Substitutions in a minibinder against an OmpA family protein from Morganella

The starting design, a 78-residue minibinder, sat against a helix of this Morganella OmpA family protein and paired its second strand with a target strand. All structures and binding outcomes here are predictions, with no experimental measurements behind them.

Target: MIKLIPCSLLPVTLLALSGCGNTNNAWCPPEKNVTPEPVKLETLTLSADALFQFDQFTLSGLLPEDKARLDNFTRKVKENTAHIDSLTVVGHTDRLGPDEYNYTLGLKRAGTVKELLEGNEVTVPVKIQSMGKHQPVTTHCEGKGALLKMCLQPDRRVEITVNYK

Starting design: SSYDLKFTLKEKRAKARAYSQRVAKEKGLTPIPDPDASAPSRLYKDKDGNTVRLTLAATLDDKGDVGFEDVLKIIKPN

A model of the two together, with the target as the first chain:
Amino acid sequence: MIKLIPCSLLPVTLLALSGCGNTNNAWCPPEKNVTPEPVKLETLTLSADALFQFDQFTLSGLLPEDKARLDNFTRKVKENTAHIDSLTVVGHTDRLGPDEYNYTLGLKRAGTVKELLEGNEVTVPVKIQSMGKHQPVTTHCEGKGALLKMCLQPDRRVEITVNYK
Amino acid sequence: SSYDLKFTLKEKRAKARAYSQRVAKEKGLTPIPDPDASAPSRLYKDKDGNTVRLTLAATLDDKGDVGFEDVLKIIKPN
Repeated sequence: MIKLIPCSLLPVTLLALSGCGNTNNAWCPPEKNVTPEPVKLETLTLSADALFQFDQFTLSGLLPEDKARLDNFTRKVKENTAHIDSLTVVGHTDRLGPDEYNYTLGLKRAGTVKELLEGNEVTVPVKIQSMGKHQPVTTHCEGKGALLKMCLQPDRRVEITVNYK
Repeated sequence: SSYDLKFTLKEKRAKARAYSQRVAKEKGLTPIPDPDASAPSRLYKDKDGNTVRLTLAATLDDKGDVGFEDVLKIIKPN
């Protein structure tokens, strides 16, 4: 139960008991006066087209720009290991093709990216998810064939999110 | 085999989807029409008036077991 009590005139001692674990809409910031959290890393998004061959989940290559982005991200993770609970790697596909196929491809691609992270000496736990085709970032992609496939390219991605302690 | 994997995911997804619909109702999420005809999953209004999407994510745990869980994402704040 989350009630941010804007009356900082100390509502009863209840604030510390429940609100901080579940709903951010009613956050209670001052209950402990803990040190502010250090730098929060943004989600890293990697294009699936840049990492994999069509319909594949084996790494086809890593362009220097993408390698630099990954190396920078993992360096920051390693510098902040004490504050990080885990990483979540989420595979996403475009809307083309069968639903179960897209879920499976997303899981396998997320697994390959997890291996990349572990090969870059990331030691925090890494969780794998796939959203299949169900969390697009594109809108208004219409038509057929190659033009449609190009329009949907931003949906073909792997996202790496940091879960803080 | 690939047949067995595909069948397993389909069964688990169907059970998770039915459970998600009940949880959405318990959380007070009101279904709304999705203006994007290509949208892959159901849109709702939450109790605060936000537009949210409830999506099933496939998960893989450390034992290699595949599961599904609900992910609630705010699409448009109130």

Binder Leu60 and Ala58 made backbone hydrogen bonds with target Ile128 and Ser130. Binder Ala58, Val66 and Phe68 covered the target helix at Tyr103 and Leu107, while binder Arg13 formed a salt bridge with target Asp99. Binder Ala57 and Val71 met target loop residue Met131. Each step altered the working design, the best binder up to that point.

1. Tyrosine in place of Ser2, with isoleucine in place of Val71, was predicted to leave affinity about the same. The new loop ring reached target Tyr101 and Thr104, and binder Ile71 kept valine's contact with target Met131. The extra contact brought no evident benefit, and neither substitution was kept.

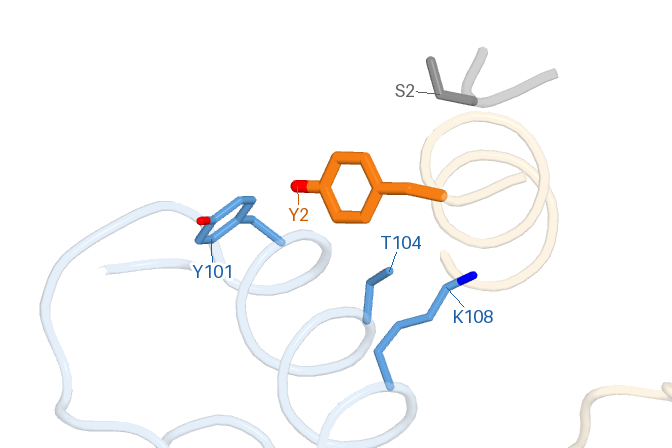
Tyrosine in place of Ser2 near target Tyr101, Thr104 and Lys108, with the old side chain gray, the new one orange and target residues blue. Dashes in these pictures mark polar contacts in a single prediction; the text follows the consensus of the predictions, so the two can differ.

2. Glutamine in place of Ser41 made no real difference to predicted stability. The longer side chain, on the first strand, rested against target His134, which serine had only grazed, but formed no hydrogen bond. Serine stayed.

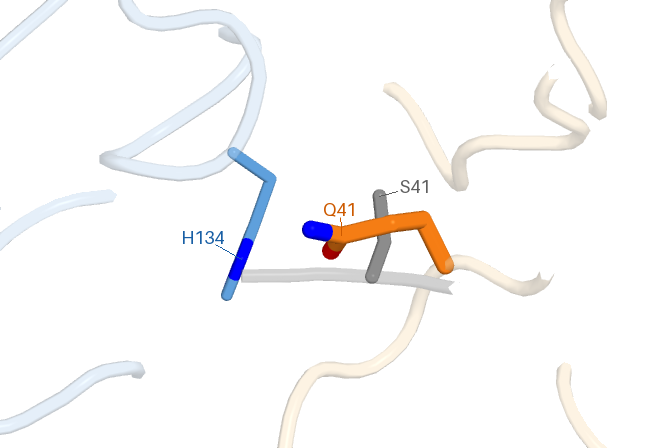
Glutamine in place of Ser41, beside target His134.

3. With threonine in place of Ser38 and glutamine in place of Glu69, expected affinity held level. Binder loop position 38 remained unengaged, and third-strand position 69 lost its hydrogen bond to target Gln129, suggesting that bond was dispensable. Neither was adopted.

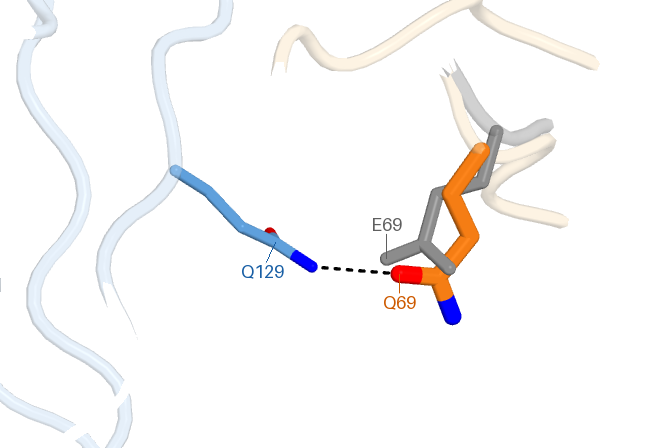
Glutamine in place of Glu69, beside target Gln129.

4. Glycine in place of Ala58, methionine in place of Phe68 and isoleucine in place of Val71 were predicted to destabilize the complex, and were dropped. No reliable binding arrangement emerged. Since Ile71 had been tolerated, the likelier causes were a more flexible pairing strand or loss of the ring against target Tyr103.

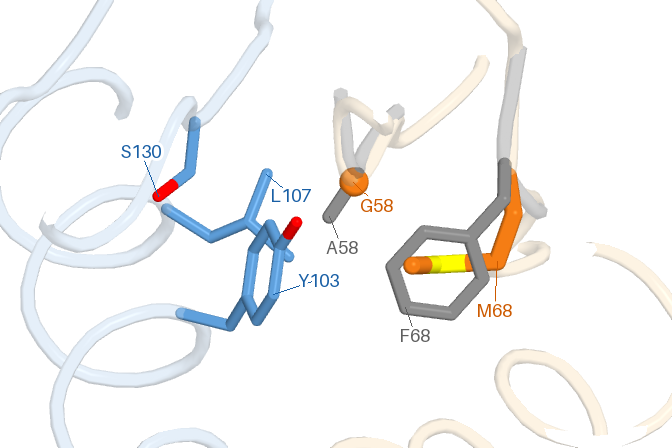
Glycine in place of Ala58 and methionine in place of Phe68, with target Tyr103, Leu107 and Ser130.

5. Glycine in place of Thr59, threonine in place of Leu60 and alanine in place of Val71 were expected to reduce affinity sharply. The binder could not be placed with confidence, and the set was discarded. Glycine may have loosened the pairing strand, or alanine may have left target Met131 poorly covered.

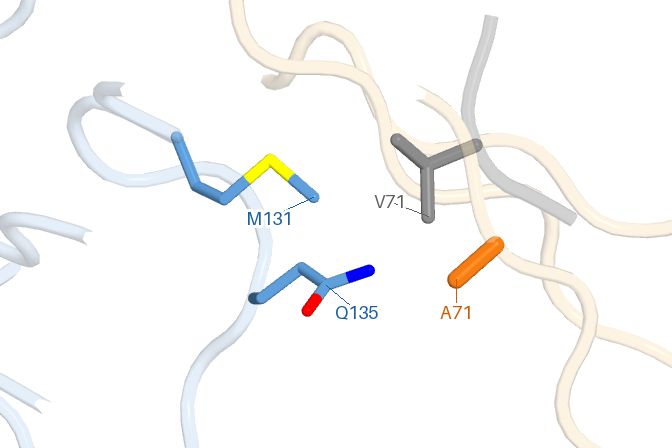
Alanine in place of Val71, overlaid on the earlier pose, with target Met131 and Gln135.

6. Methionine in place of Leu5, valine in place of Ala57 and methionine in place of Leu60 left predicted stability essentially unchanged. The binder moved: its Val57 touched target Gln129 and Met131, and its Met60 met target Leu107, but its Met5 lost leucine's contact with target Thr104. Gains and losses apparently balanced, and the working design stood.

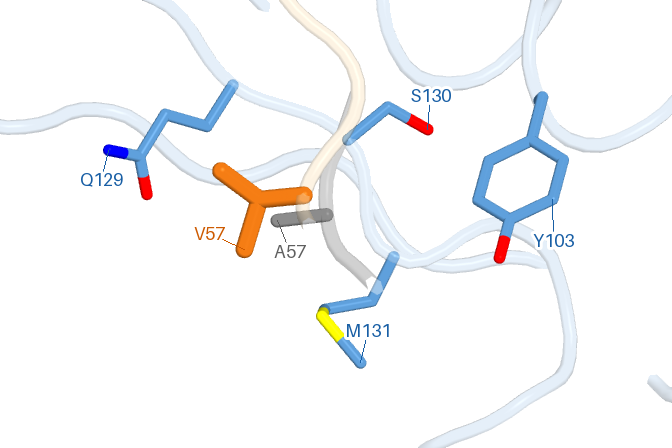
Valine in place of Ala57, with target Tyr103, Gln129, Ser130 and Met131.

7. Asparagine in place of Asp36, phenylalanine in place of Pro40 and tyrosine in place of Thr55 had little net effect on expected affinity. Binder loop position 40 traded target His134 for Glu100 and Tyr103, while binder Tyr55 lay against target Met131 and His134. Binder Asn36 made no lasting contact, and Arg13 lost its salt bridge, perhaps offsetting the gains. None was retained.

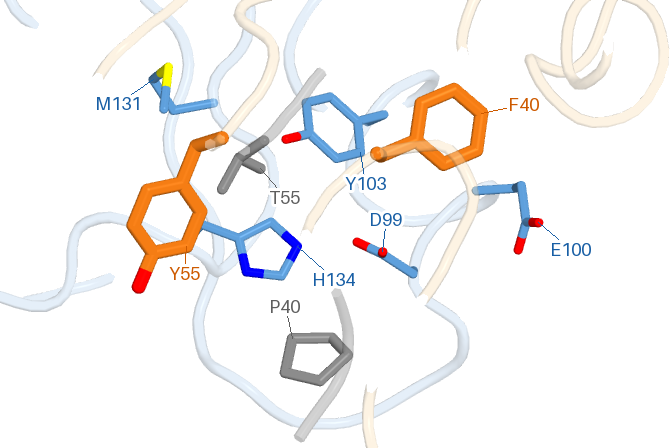
Phenylalanine in place of Pro40 and tyrosine in place of Thr55, with target Glu100, Tyr103, Met131 and His134.

8. Serine in place of Arg13, aspartate in place of Leu60 and leucine in place of Phe68 were expected to reduce affinity, and were set aside. The shorter residues at binder positions 13 and 68 no longer reached target Tyr103, and the salt bridge disappeared. Binder Asp60 put a charge against hydrophobic target Ile128 and lacked the earlier backbone bond. Any of these could have contributed.

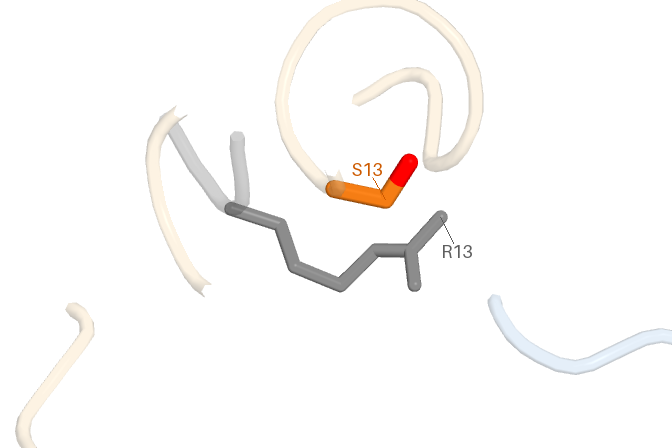
Serine in place of Arg13, with no target residue near enough to be drawn.

9. Tyrosine in place of Leu9, aspartate in place of Ala57 and valine in place of Thr59 were predicted to destabilize the complex severely. No dependable pose was found, and all were dropped. A charge beside target Met131 was one plausible cause; a bulky ring where the binder's helix skimmed target Glu100 and Thr104 was another.

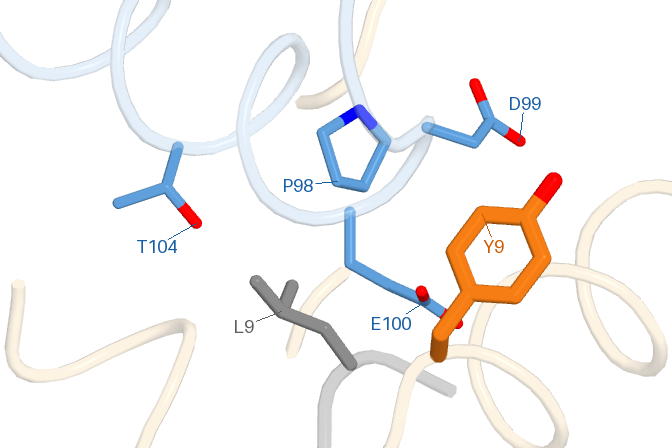
Tyrosine in place of Leu9, overlaid on the earlier pose, with target Asp99, Glu100 and Thr104.

10. For serine in place of Asp36, tryptophan in place of Ala57 and methionine in place of Phe68, expected affinity fell steeply. The binding arrangement became uncertain, and the set was rejected. Tryptophan may have been too large beside target Met131, although binder Met68 had also featured in the loss at step 4.

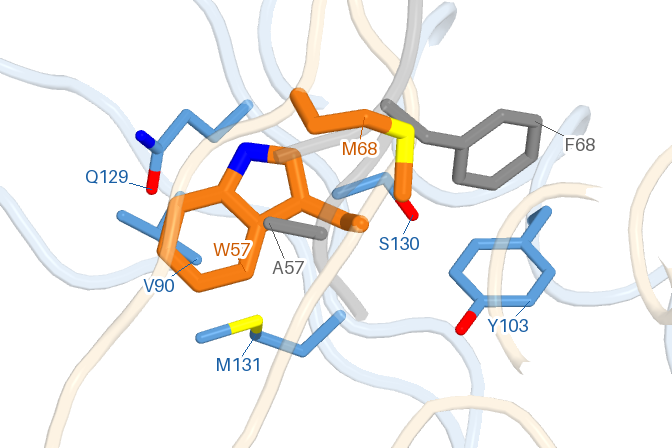
Tryptophan in place of Ala57 and methionine in place of Phe68, overlaid on the earlier pose, with target Tyr103, Gln129 and Met131.

11. Phenylalanine in place of Val71 was predicted to destabilize the complex greatly. This substitution alone left no trustworthy pose, so valine stayed. The space beside target Met131 had accepted valine and isoleucine, but probably could not fit a rigid ring.

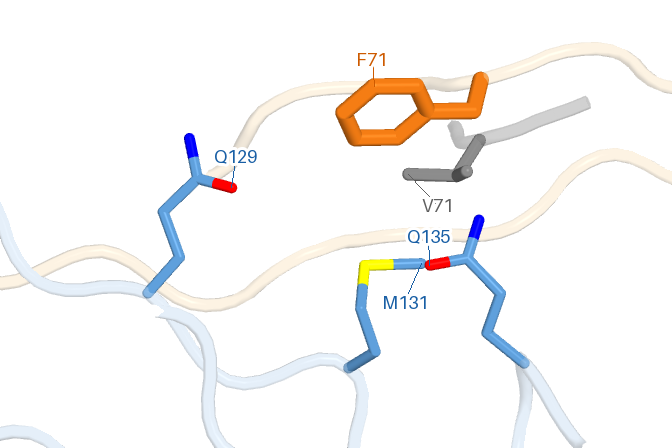
Phenylalanine in place of Val71, with target Gln129, Met131 and Gln135.

12. Phenylalanine in place of Pro40, with isoleucine in place of Val71, was expected to enhance affinity, and both entered the working design. The ring left target His134 to cover Asp99, Glu100 and Tyr103, while binder Ile71 held target Met131. Binder Arg13 lost its salt bridge, but binder Ser38 hydrogen-bonded to target Asp99 and binder Asp4 paired with target Lys108. Broader coverage of the helix may explain the gain, though neither substitution was tested alone.

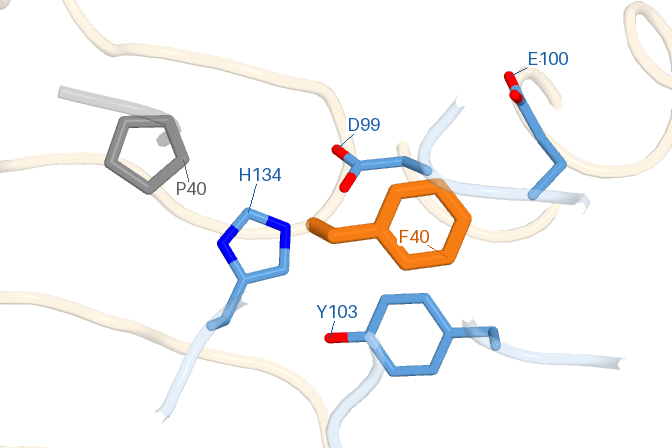
Phenylalanine in place of Pro40, with target Asp99, Glu100, Tyr103 and His134.

13. Glutamine in place of Ser41, on this new background, was predicted to stabilize the complex and was carried forward. Serine had simply touched target His134, whereas the amide also hydrogen-bonded to it. That bond was absent in step 2, so the change at neighboring binder position 40 may have made it possible.

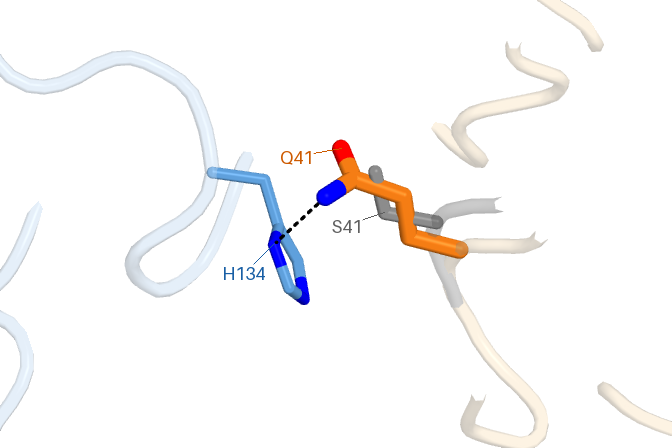
Glutamine in place of Ser41, next to target His134.

14. Leucine in place of Phe40, leucine in place of Ala57 and serine in place of Glu69 were expected to reduce affinity heavily, and were not kept. No convincing pose remained to explain why. Crowding near target Met131 was possible, since binder position 57 had been tolerated only as alanine or valine.

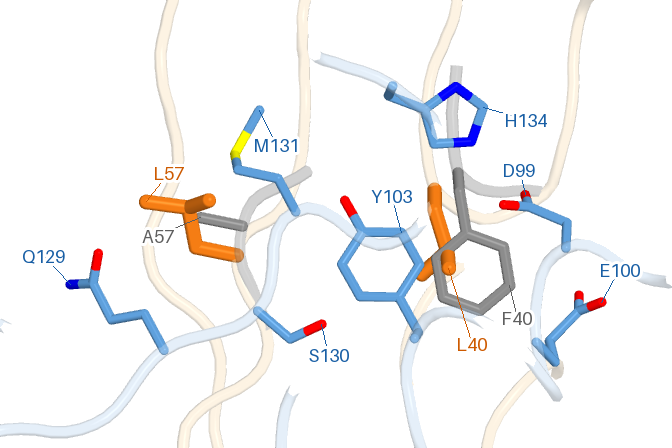
Leucine in place of both Phe40 and Ala57, with target Glu100, Tyr103, Gln129 and Met131.

15. With tyrosine in place of Ser38 and serine in place of Phe40, the complex was predicted to be far less stable. The binder resettled, its Tyr38 against target Arg95 and His134 and its Ser40 hydrogen-bonded to that histidine. These contacts apparently could not replace the ring's coverage of the helix and the bond to target Asp99. Both were discarded.

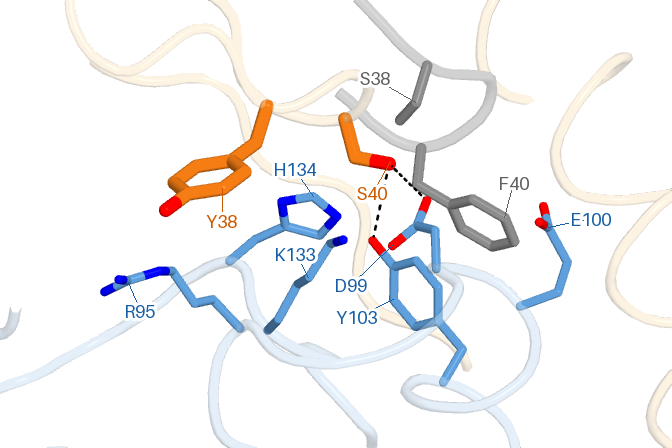
Tyrosine in place of Ser38 and serine in place of Phe40, with target Arg95, Asp99, Tyr103 and His134.

16. Aspartate in place of Leu9, leucine in place of Lys12 and lysine in place of Glu69 were expected to enhance affinity greatly, and all joined the working design. On the binder's helix, Asp9 took over Lys12's hydrogen bonding to target Thr104, and Leu12 lay against target Tyr103 and Thr104. Binder Leu5 and Phe7 reached target Leu107, while binder Lys69 lost the bond to target Gln129. Better nonpolar coverage may have helped, but no substitution was isolated.

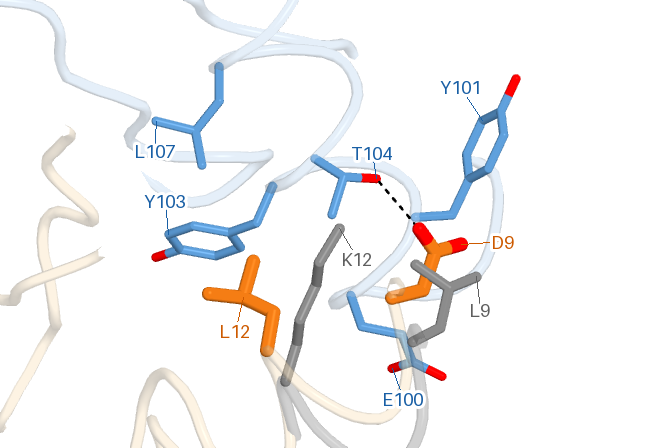
Aspartate in place of Leu9 and leucine in place of Lys12, with target Glu100, Tyr103, Thr104 and Leu107.

17. Glutamine in place of Asp9, with leucine in place of Phe40, scarcely altered predicted stability, and neither was adopted. Leucine covered the same target residues as the ring. The hydrogen bond to target Thr104 and binder Leu12's contacts disappeared, so those contacts alone did not explain the previous gain.

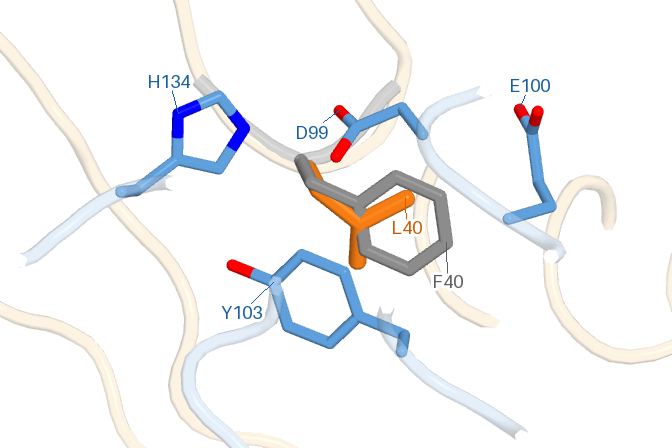
Leucine in place of Phe40, with target Asp99, Glu100, Tyr103 and His134.

18. Alanine in place of Ser1 and methionine in place of Phe40 left expected affinity much as it was, and were not retained. The binder's terminus lost its hydrogen bond to target Glu115, while methionine preserved the contacts with target Asp99, Glu100 and Tyr103. Position 40 seemed to need nonpolar bulk more than aromaticity.

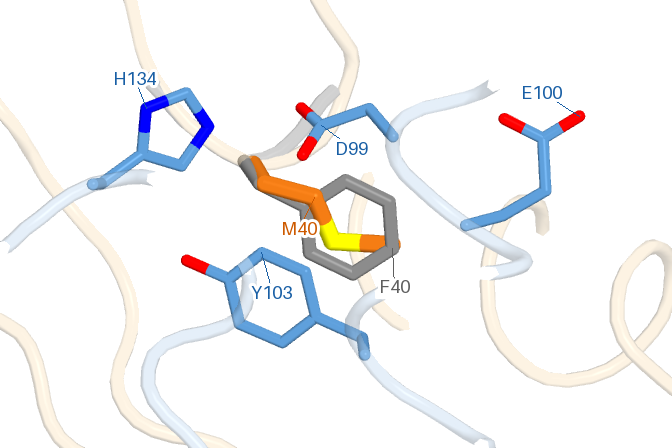
Methionine in place of Phe40, with target Asp99, Glu100, Tyr103 and His134.

The best design overall came from step 16 and carried Asp9, Leu12, Phe40, Gln41, Lys69 and Ile71. Its interface was modelled with confidence, and it was predicted to bind far better than the start.

Final design: SSYDLKFTDKELRAKARAYSQRVAKEKGLTPIPDPDASAFQRLYKDKDGNTVRLTLAATLDDKGDVGFKDILKIIKPN

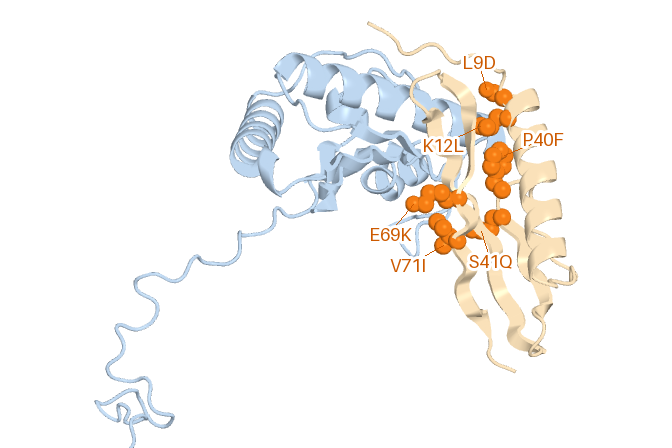
The final complex, with the target pale blue, the binder pale orange and side chains that differ from the start as orange spheres.

The predictions favored backbone pairing from binder Ala58 and Leu60 to target Ser130 and Ile128, together with nonpolar coverage of target Tyr103 and Leu107. Binder position 40 suited phenylalanine, leucine or methionine against the target helix, and position 41 suited a glutamine able to bond with target His134. Binder Asp9, Leu12 and Lys69 were favored as a group. Beside target Met131, binder position 71 suited valine or isoleucine, and position 57 alanine or valine.

The clearest thing to avoid was phenylalanine at binder position 71. The predictions also disfavored, though only in combinations, glycine in the pairing strand, large or charged residues at 57, aspartate at 60, replacement of Phe68, and serine at 40 alongside tyrosine at 38.